Biochemist: A phenylalanine sits one residue from the end of our target, a DUF4351 domain-containing protein from Cyanophyceae, and the binder is a nanobody that reaches it.

The target sequence: MRLDMAVLRESPWYQEIEQRGIQQGVQQGARQQLIRVLRRRFGEISQEVEARLEGESVEQLENLMDSAIAVSSLNEFVVILFR

The starting nanobody, numbered sequentially along its chain: QVQLVESGGGLVQAGGSLRLSCAVSGRTPIILAMGWFRQAPGKEREFVAGIEWFSAKTYVADSAKGRFTISRDNAKNSVYLQMDSLKPEDTALYYCAAQINVRTDPLETESDFDYWGQGTQVTVSS

How do they meet?

Structural biologist: All structures and outcomes here are computed, with nothing measured in an assay. That phenylalanine, target F82, touches the binder's I30 in CDR1 and F54 in CDR2. F54 also lies against target E48, V49 and V78, and its backbone hydrogen-bonds to loop residue S46. Binder L32 meets target N75 and V79, V102 in CDR3 meets N75 and E76, and the binder's framework N74 hydrogen-bonds to E48.

Biochemist: What does F54→R do?

Structural biologist: Predicted affinity falls sharply, and the binder cannot be placed reliably. Arginine probably fails to replace a ring resting on the greasy target side chains V49, V78 and F82, even with acidic E48 nearby.

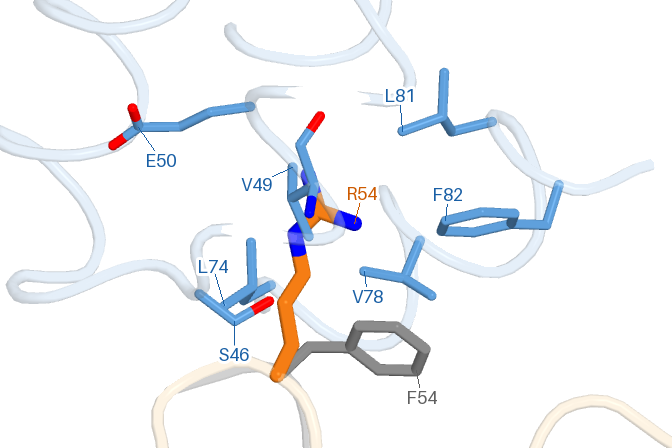
F54→R laid onto the earlier pose near target S46, V49, V78 and F82, with the old side chain gray, the new one orange and target residues blue. Dashes in these pictures mark polar contacts in a single prediction; the text follows the consensus of the predictions, so the two can differ.

Biochemist: And F113→Y, in CDR3?

Structural biologist: It is predicted to be tolerated, with no gain. Neither ring makes lasting contact with the target, so the added hydroxyl presumably has nothing there to act on.

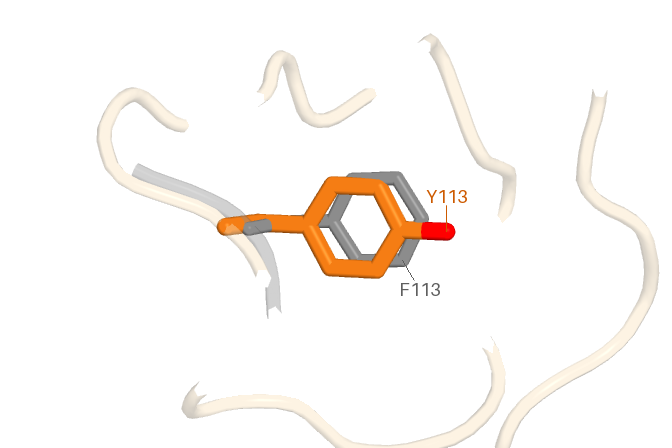
F113→Y, with no target residue close enough to draw.

Biochemist: What about V102→A?

Structural biologist: That variant ranks lower, and its pose becomes uncertain. Valine leans on target N75 and E76, and alanine, two methyl groups smaller, may be too short to do so.

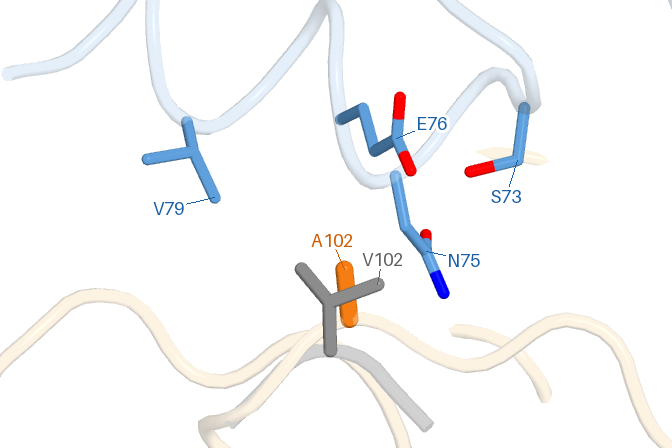
V102→A beside target S73, N75, E76 and V79.

Biochemist: How does F54→G fare?

Structural biologist: It is predicted to be severely damaging, leaving no trustworthy pose. Glycine still has the backbone atoms to bond with target S46, which suggests those bonds cannot hold the loop without a side chain against the helices.

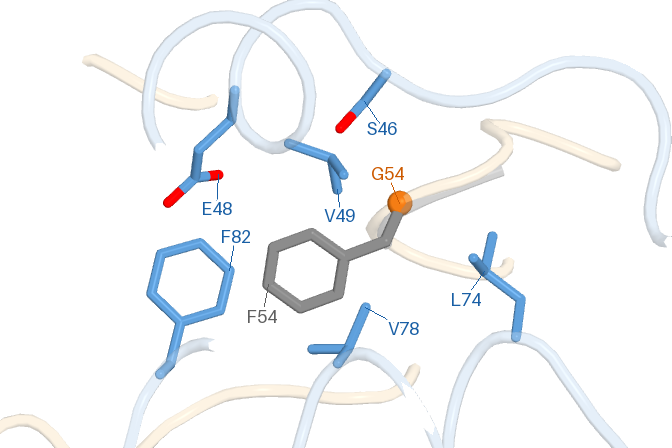
F54→G laid onto the earlier pose, near target S46, V49, V78 and F82.

Biochemist: And F54→Y?

Structural biologist: The ranking is essentially unchanged. Tyrosine keeps the backbone bonds to target S46 and the contacts with V49, V78 and F82, giving up only E48. The shared ring seems to do the work, so the starting design remains the best so far.

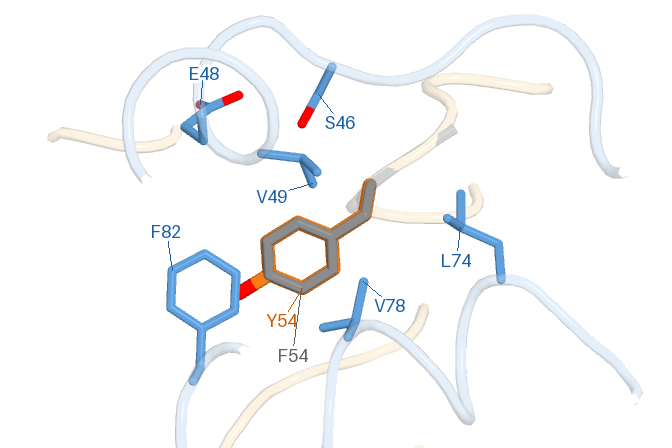
F54→Y among target S46, E48, V49, V78 and F82.

Biochemist: What happens with its neighbour, S55→R?

Structural biologist: Predicted binding holds about level. Serine only grazes target E44, I45 and L74. Arginine rests on L74, while binder L32 loses target V79, so the gain and loss may cancel.

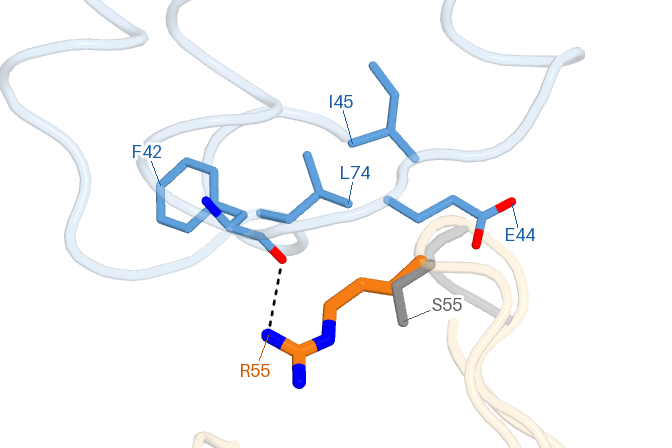
S55→R near target F42, E44, I45 and L74.

Biochemist: What of the pair W53→Q/F54→N?

Structural biologist: Together they are predicted to diminish binding, and the pose is unresolved. Binder W53 only brushes target S46 and E48, whereas F54 covers a hydrophobic patch that a small amide should suit poorly. That makes F54→N the likelier cause, but this variant cannot separate them.

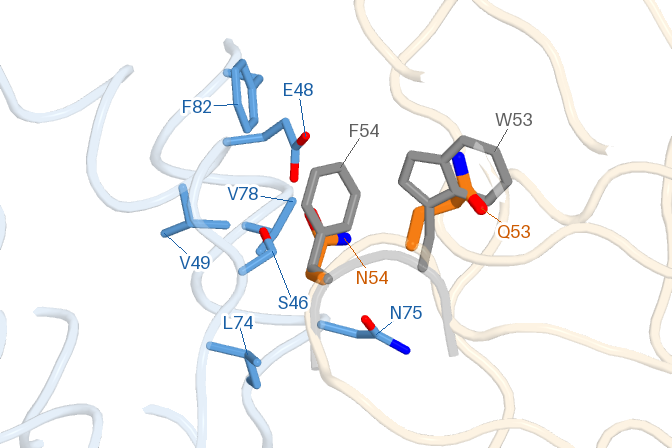
W53→Q/F54→N near target S46, E48, V49, V78 and F82.

Biochemist: And A56→V, also in CDR2?

Structural biologist: Predicted affinity rises, and this becomes the best design so far. Alanine hardly reaches target E44, while valine settles against S46, although binder F54 loses its contact with E48. The extra nonpolar bulk probably fits the target's loop more closely.

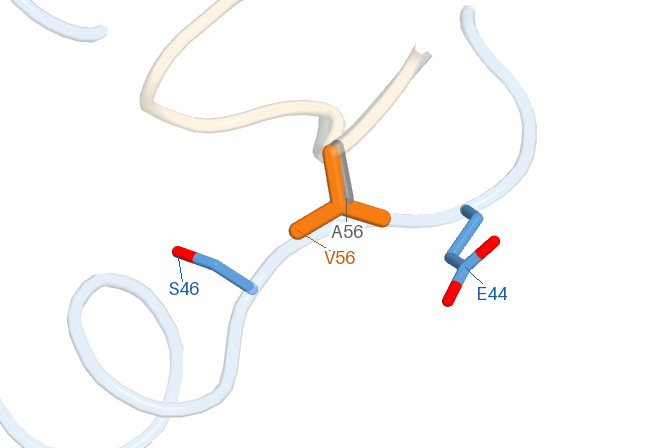
A56→V beside target E44 and S46.

Biochemist: With V56 carried forward, what does F54→R do?

Structural biologist: It ranks far lower, again without a dependable pose. The valine evidently cannot make up for removing the ring from target V49, V78 and F82.

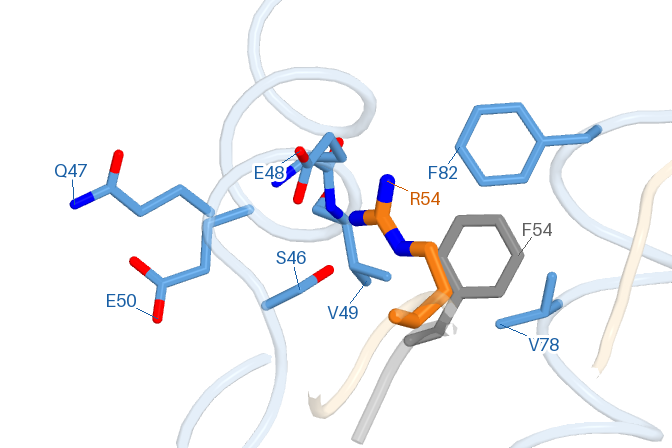
F54→R laid onto the pose of the V56 design, near target S46, E48, V49, V78 and F82.

Biochemist: What about F54→I?

Structural biologist: Predicted binding drops steeply, and no clear placement emerges. Isoleucine is hydrophobic, so that property alone appears insufficient. Its shorter, branched shape probably cannot span target V49, V78 and F82 as a flat ring does.

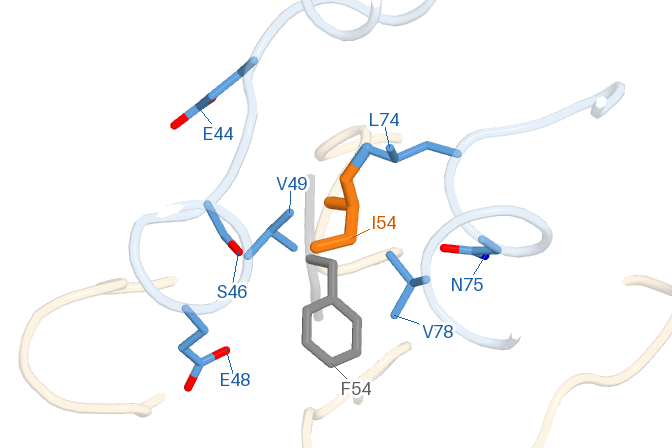
F54→I near target S46, E48, V49 and V78.

Biochemist: How about V102→L?

Structural biologist: The substitution is predicted to be neutral. Leucine keeps target N75 and E76 and adds V79, with no evident reward. Given the alanine result, valine's bulk seems to be enough, and V102 stays.

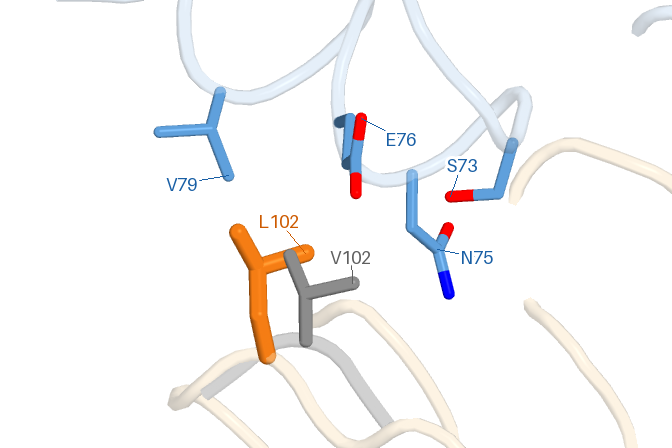
V102→L beside target S73, N75, E76 and V79.

Biochemist: And I100→V, in the same loop?

Structural biologist: It ranks about the same. Neither residue steadily touches the target. Binder F54 loses a backbone hydrogen bond to target S46, at no apparent cost.

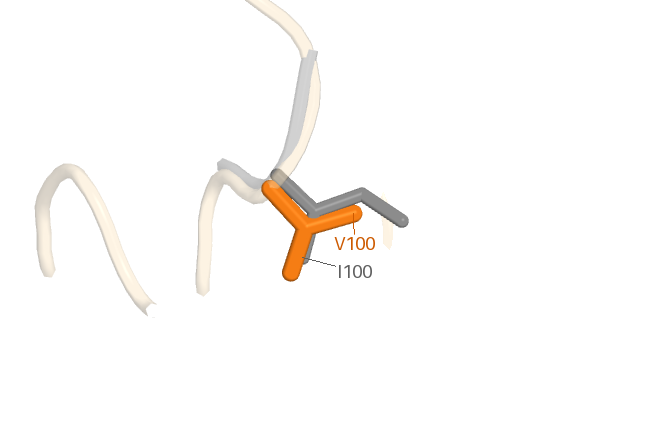
I100→V, with no target residue within drawing range.

Biochemist: What does S55→L do?

Structural biologist: The modelled interface improves, giving a new best design so far. Serine merely skims target E44 and L74, but leucine nestles against F42, G43, I45 and L74. Binder V56 also gains a backbone-to-backbone hydrogen bond with E44, though L32 loses target V79. This largely nonpolar corner seems to suit leucine better than small serine or charged arginine.

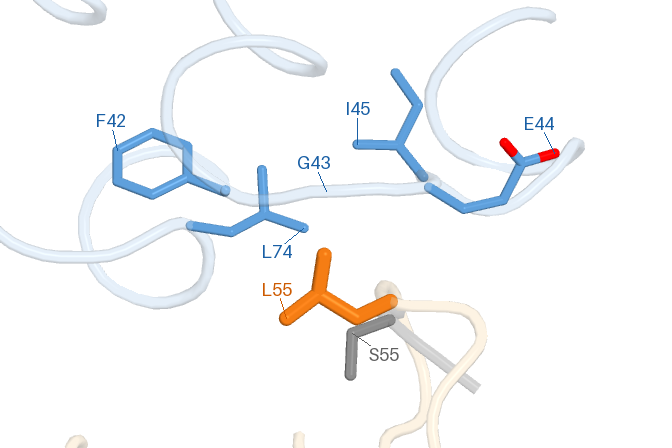
S55→L among target F42, G43, E44, I45 and L74.

Biochemist: On the design with L55 and V56, what about V56→N?

Structural biologist: Predicted affinity falls a long way. Valine lies against target E44 and bonds to its backbone, whereas asparagine loses both interactions and touches S46 instead. Binder N74 loses its hydrogen bond to E48, while L32 regains V79. A polar side chain may seat this stretch of CDR2 less well.

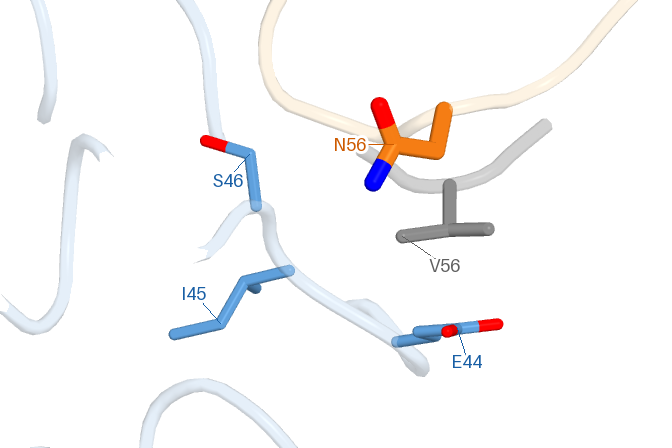
V56→N beside target E44, I45 and S46.

Biochemist: And V56→T?

Structural biologist: The modelled interface deteriorates markedly. Threonine keeps the backbone pairing with target E44 and adds a side-chain hydrogen bond to that backbone, but valine's packing against E44 goes, as does binder N74's against E48. The contacts hardly explain so large a drop. Since the two residues are similar in shape, I infer that a methyl suits this spot better than a hydroxyl.

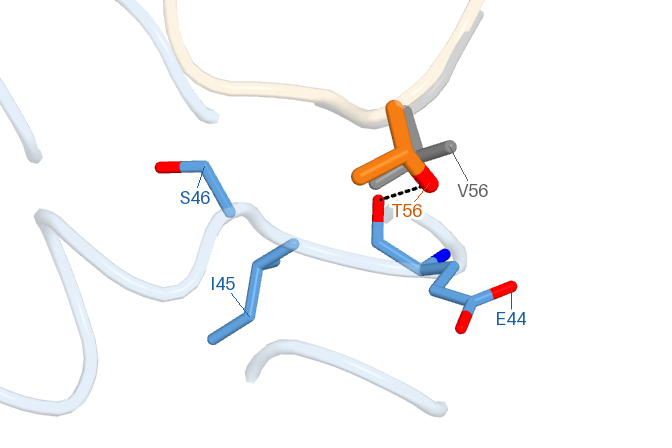
V56→T beside target E44, I45 and S46.

Biochemist: What comes of I30→L/W53→F?

Structural biologist: The pair is predicted to boost binding strongly and becomes the best design so far. Where isoleucine touches only target F82, leucine reaches V78, V79 and F82, and binder L32 recovers V79. F53 just brushes target S46, as the tryptophan does, and binder N74 lets go of E48. Broader coverage of the hydrophobic helix face is a plausible reason, but neither substitution is tested alone, so the credit stays shared.

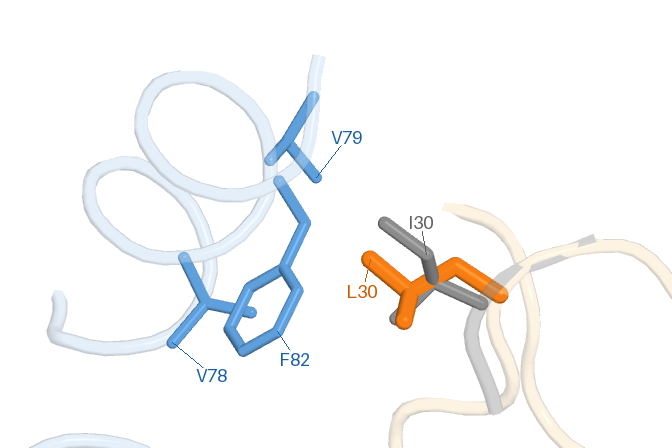
I30→L against target V78, V79 and F82.

Biochemist: Keeping both of those, how does F54→L fare?

Structural biologist: It is predicted to be highly damaging, and the pose is no longer well defined. Phenylalanine here contacts target E48, V49, V78 and F82. Leucine apparently replaces it no better than isoleucine, which again points to the aromatic ring.

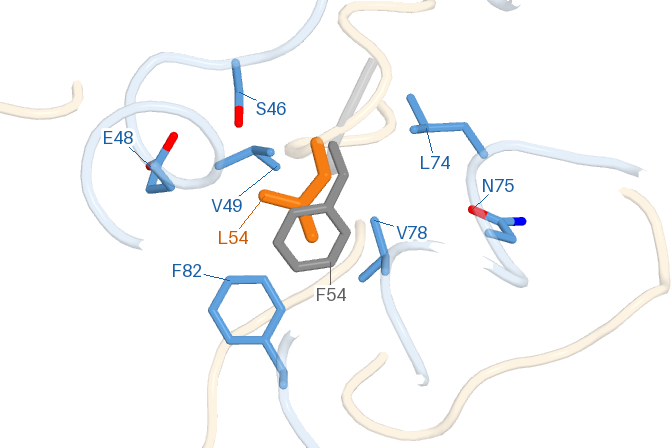
F54→L near target S46, E48, V49, V78 and F82.

Biochemist: What about L32→V, in CDR1?

Structural biologist: It ranks lower. Leucine bridges target N75 and V79, while the shorter valine keeps only N75. Lost reach is a likely reason, although other variants give up that V79 contact without a net penalty.

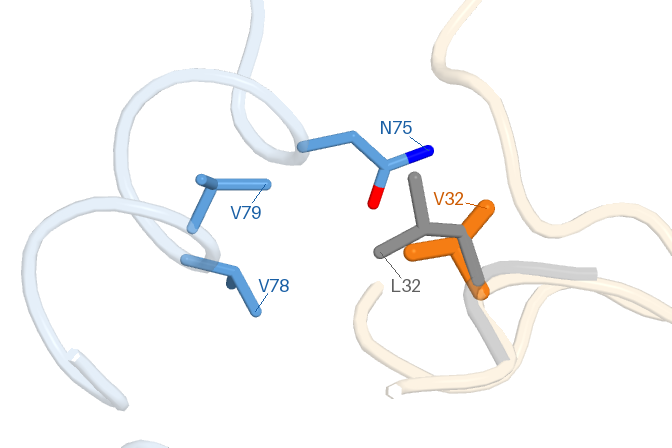
L32→V near target N75, V78 and V79.

Biochemist: And L32→G/V56→I?

Structural biologist: Predicted binding is greatly diminished, with no settled pose. Glycine removes the side chain that meets target N75 and V79, and isoleucine adds bulk where valine fits against E44. The glycine is suspect, given L32→V, but isoleucine's own effect is unknown.

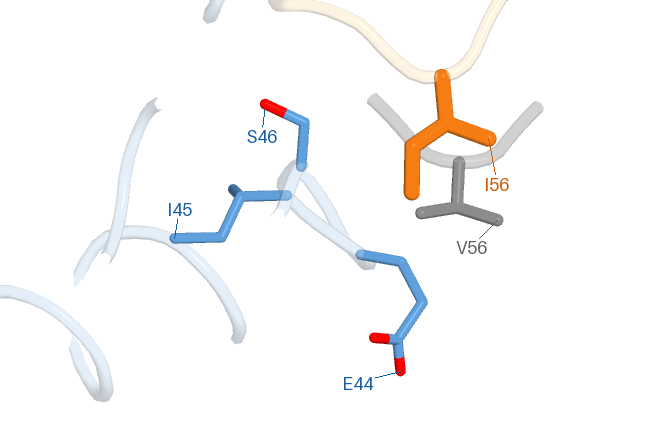
V56→I beside target E44, I45 and S46.

Biochemist: Which design is best overall?

Structural biologist: The one carrying I30→L/W53→F/S55→L/A56→V. It ranks far higher than the start, and its interface is predicted with confidence.

Its sequence: QVQLVESGGGLVQAGGSLRLSCAVSGRTPLILAMGWFRQAPGKEREFVAGIEFFLVKTYVADSAKGRFTISRDNAKNSVYLQMDSLKPEDTALYYCAAQINVRTDPLETESDFDYWGQGTQVTVSS

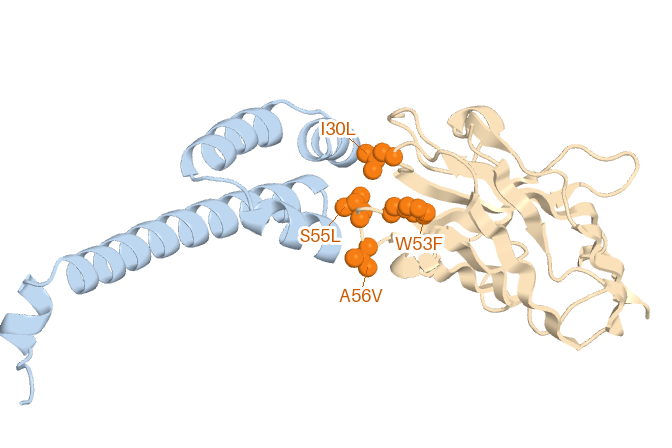
The whole final complex, with the target pale blue, the binder pale orange and side chains that differ from the start as orange spheres.

Biochemist: So what does this target want from a binder?

Structural biologist: The predictions favor nonpolar side chains of the right shape, alongside backbone pairing with the target's loop at E44 and S46. Above all they favor an aromatic ring, phenylalanine or tyrosine, at binder position 54, over target V49, V78 and F82. Next to it, they favor leucine at 55 against target F42, G43 and L74, and valine at 56 against E44.

Along the target helix from N75 to F82, they favor leucine at binder position 32, valine or leucine at 102, and leucine at 30, though that one is only seen together with F53. In the final model, binder E52 also hydrogen-bonds to target N75 and framework R72 forms a salt bridge with E48, but no variant tests either.

Conservative substitutions at binder positions 100 and 113, away from the target, bring no predicted gain. The predictions argue against a non-aromatic residue at 54, a polar one at 56, and shortening the side chain at 32 or 102.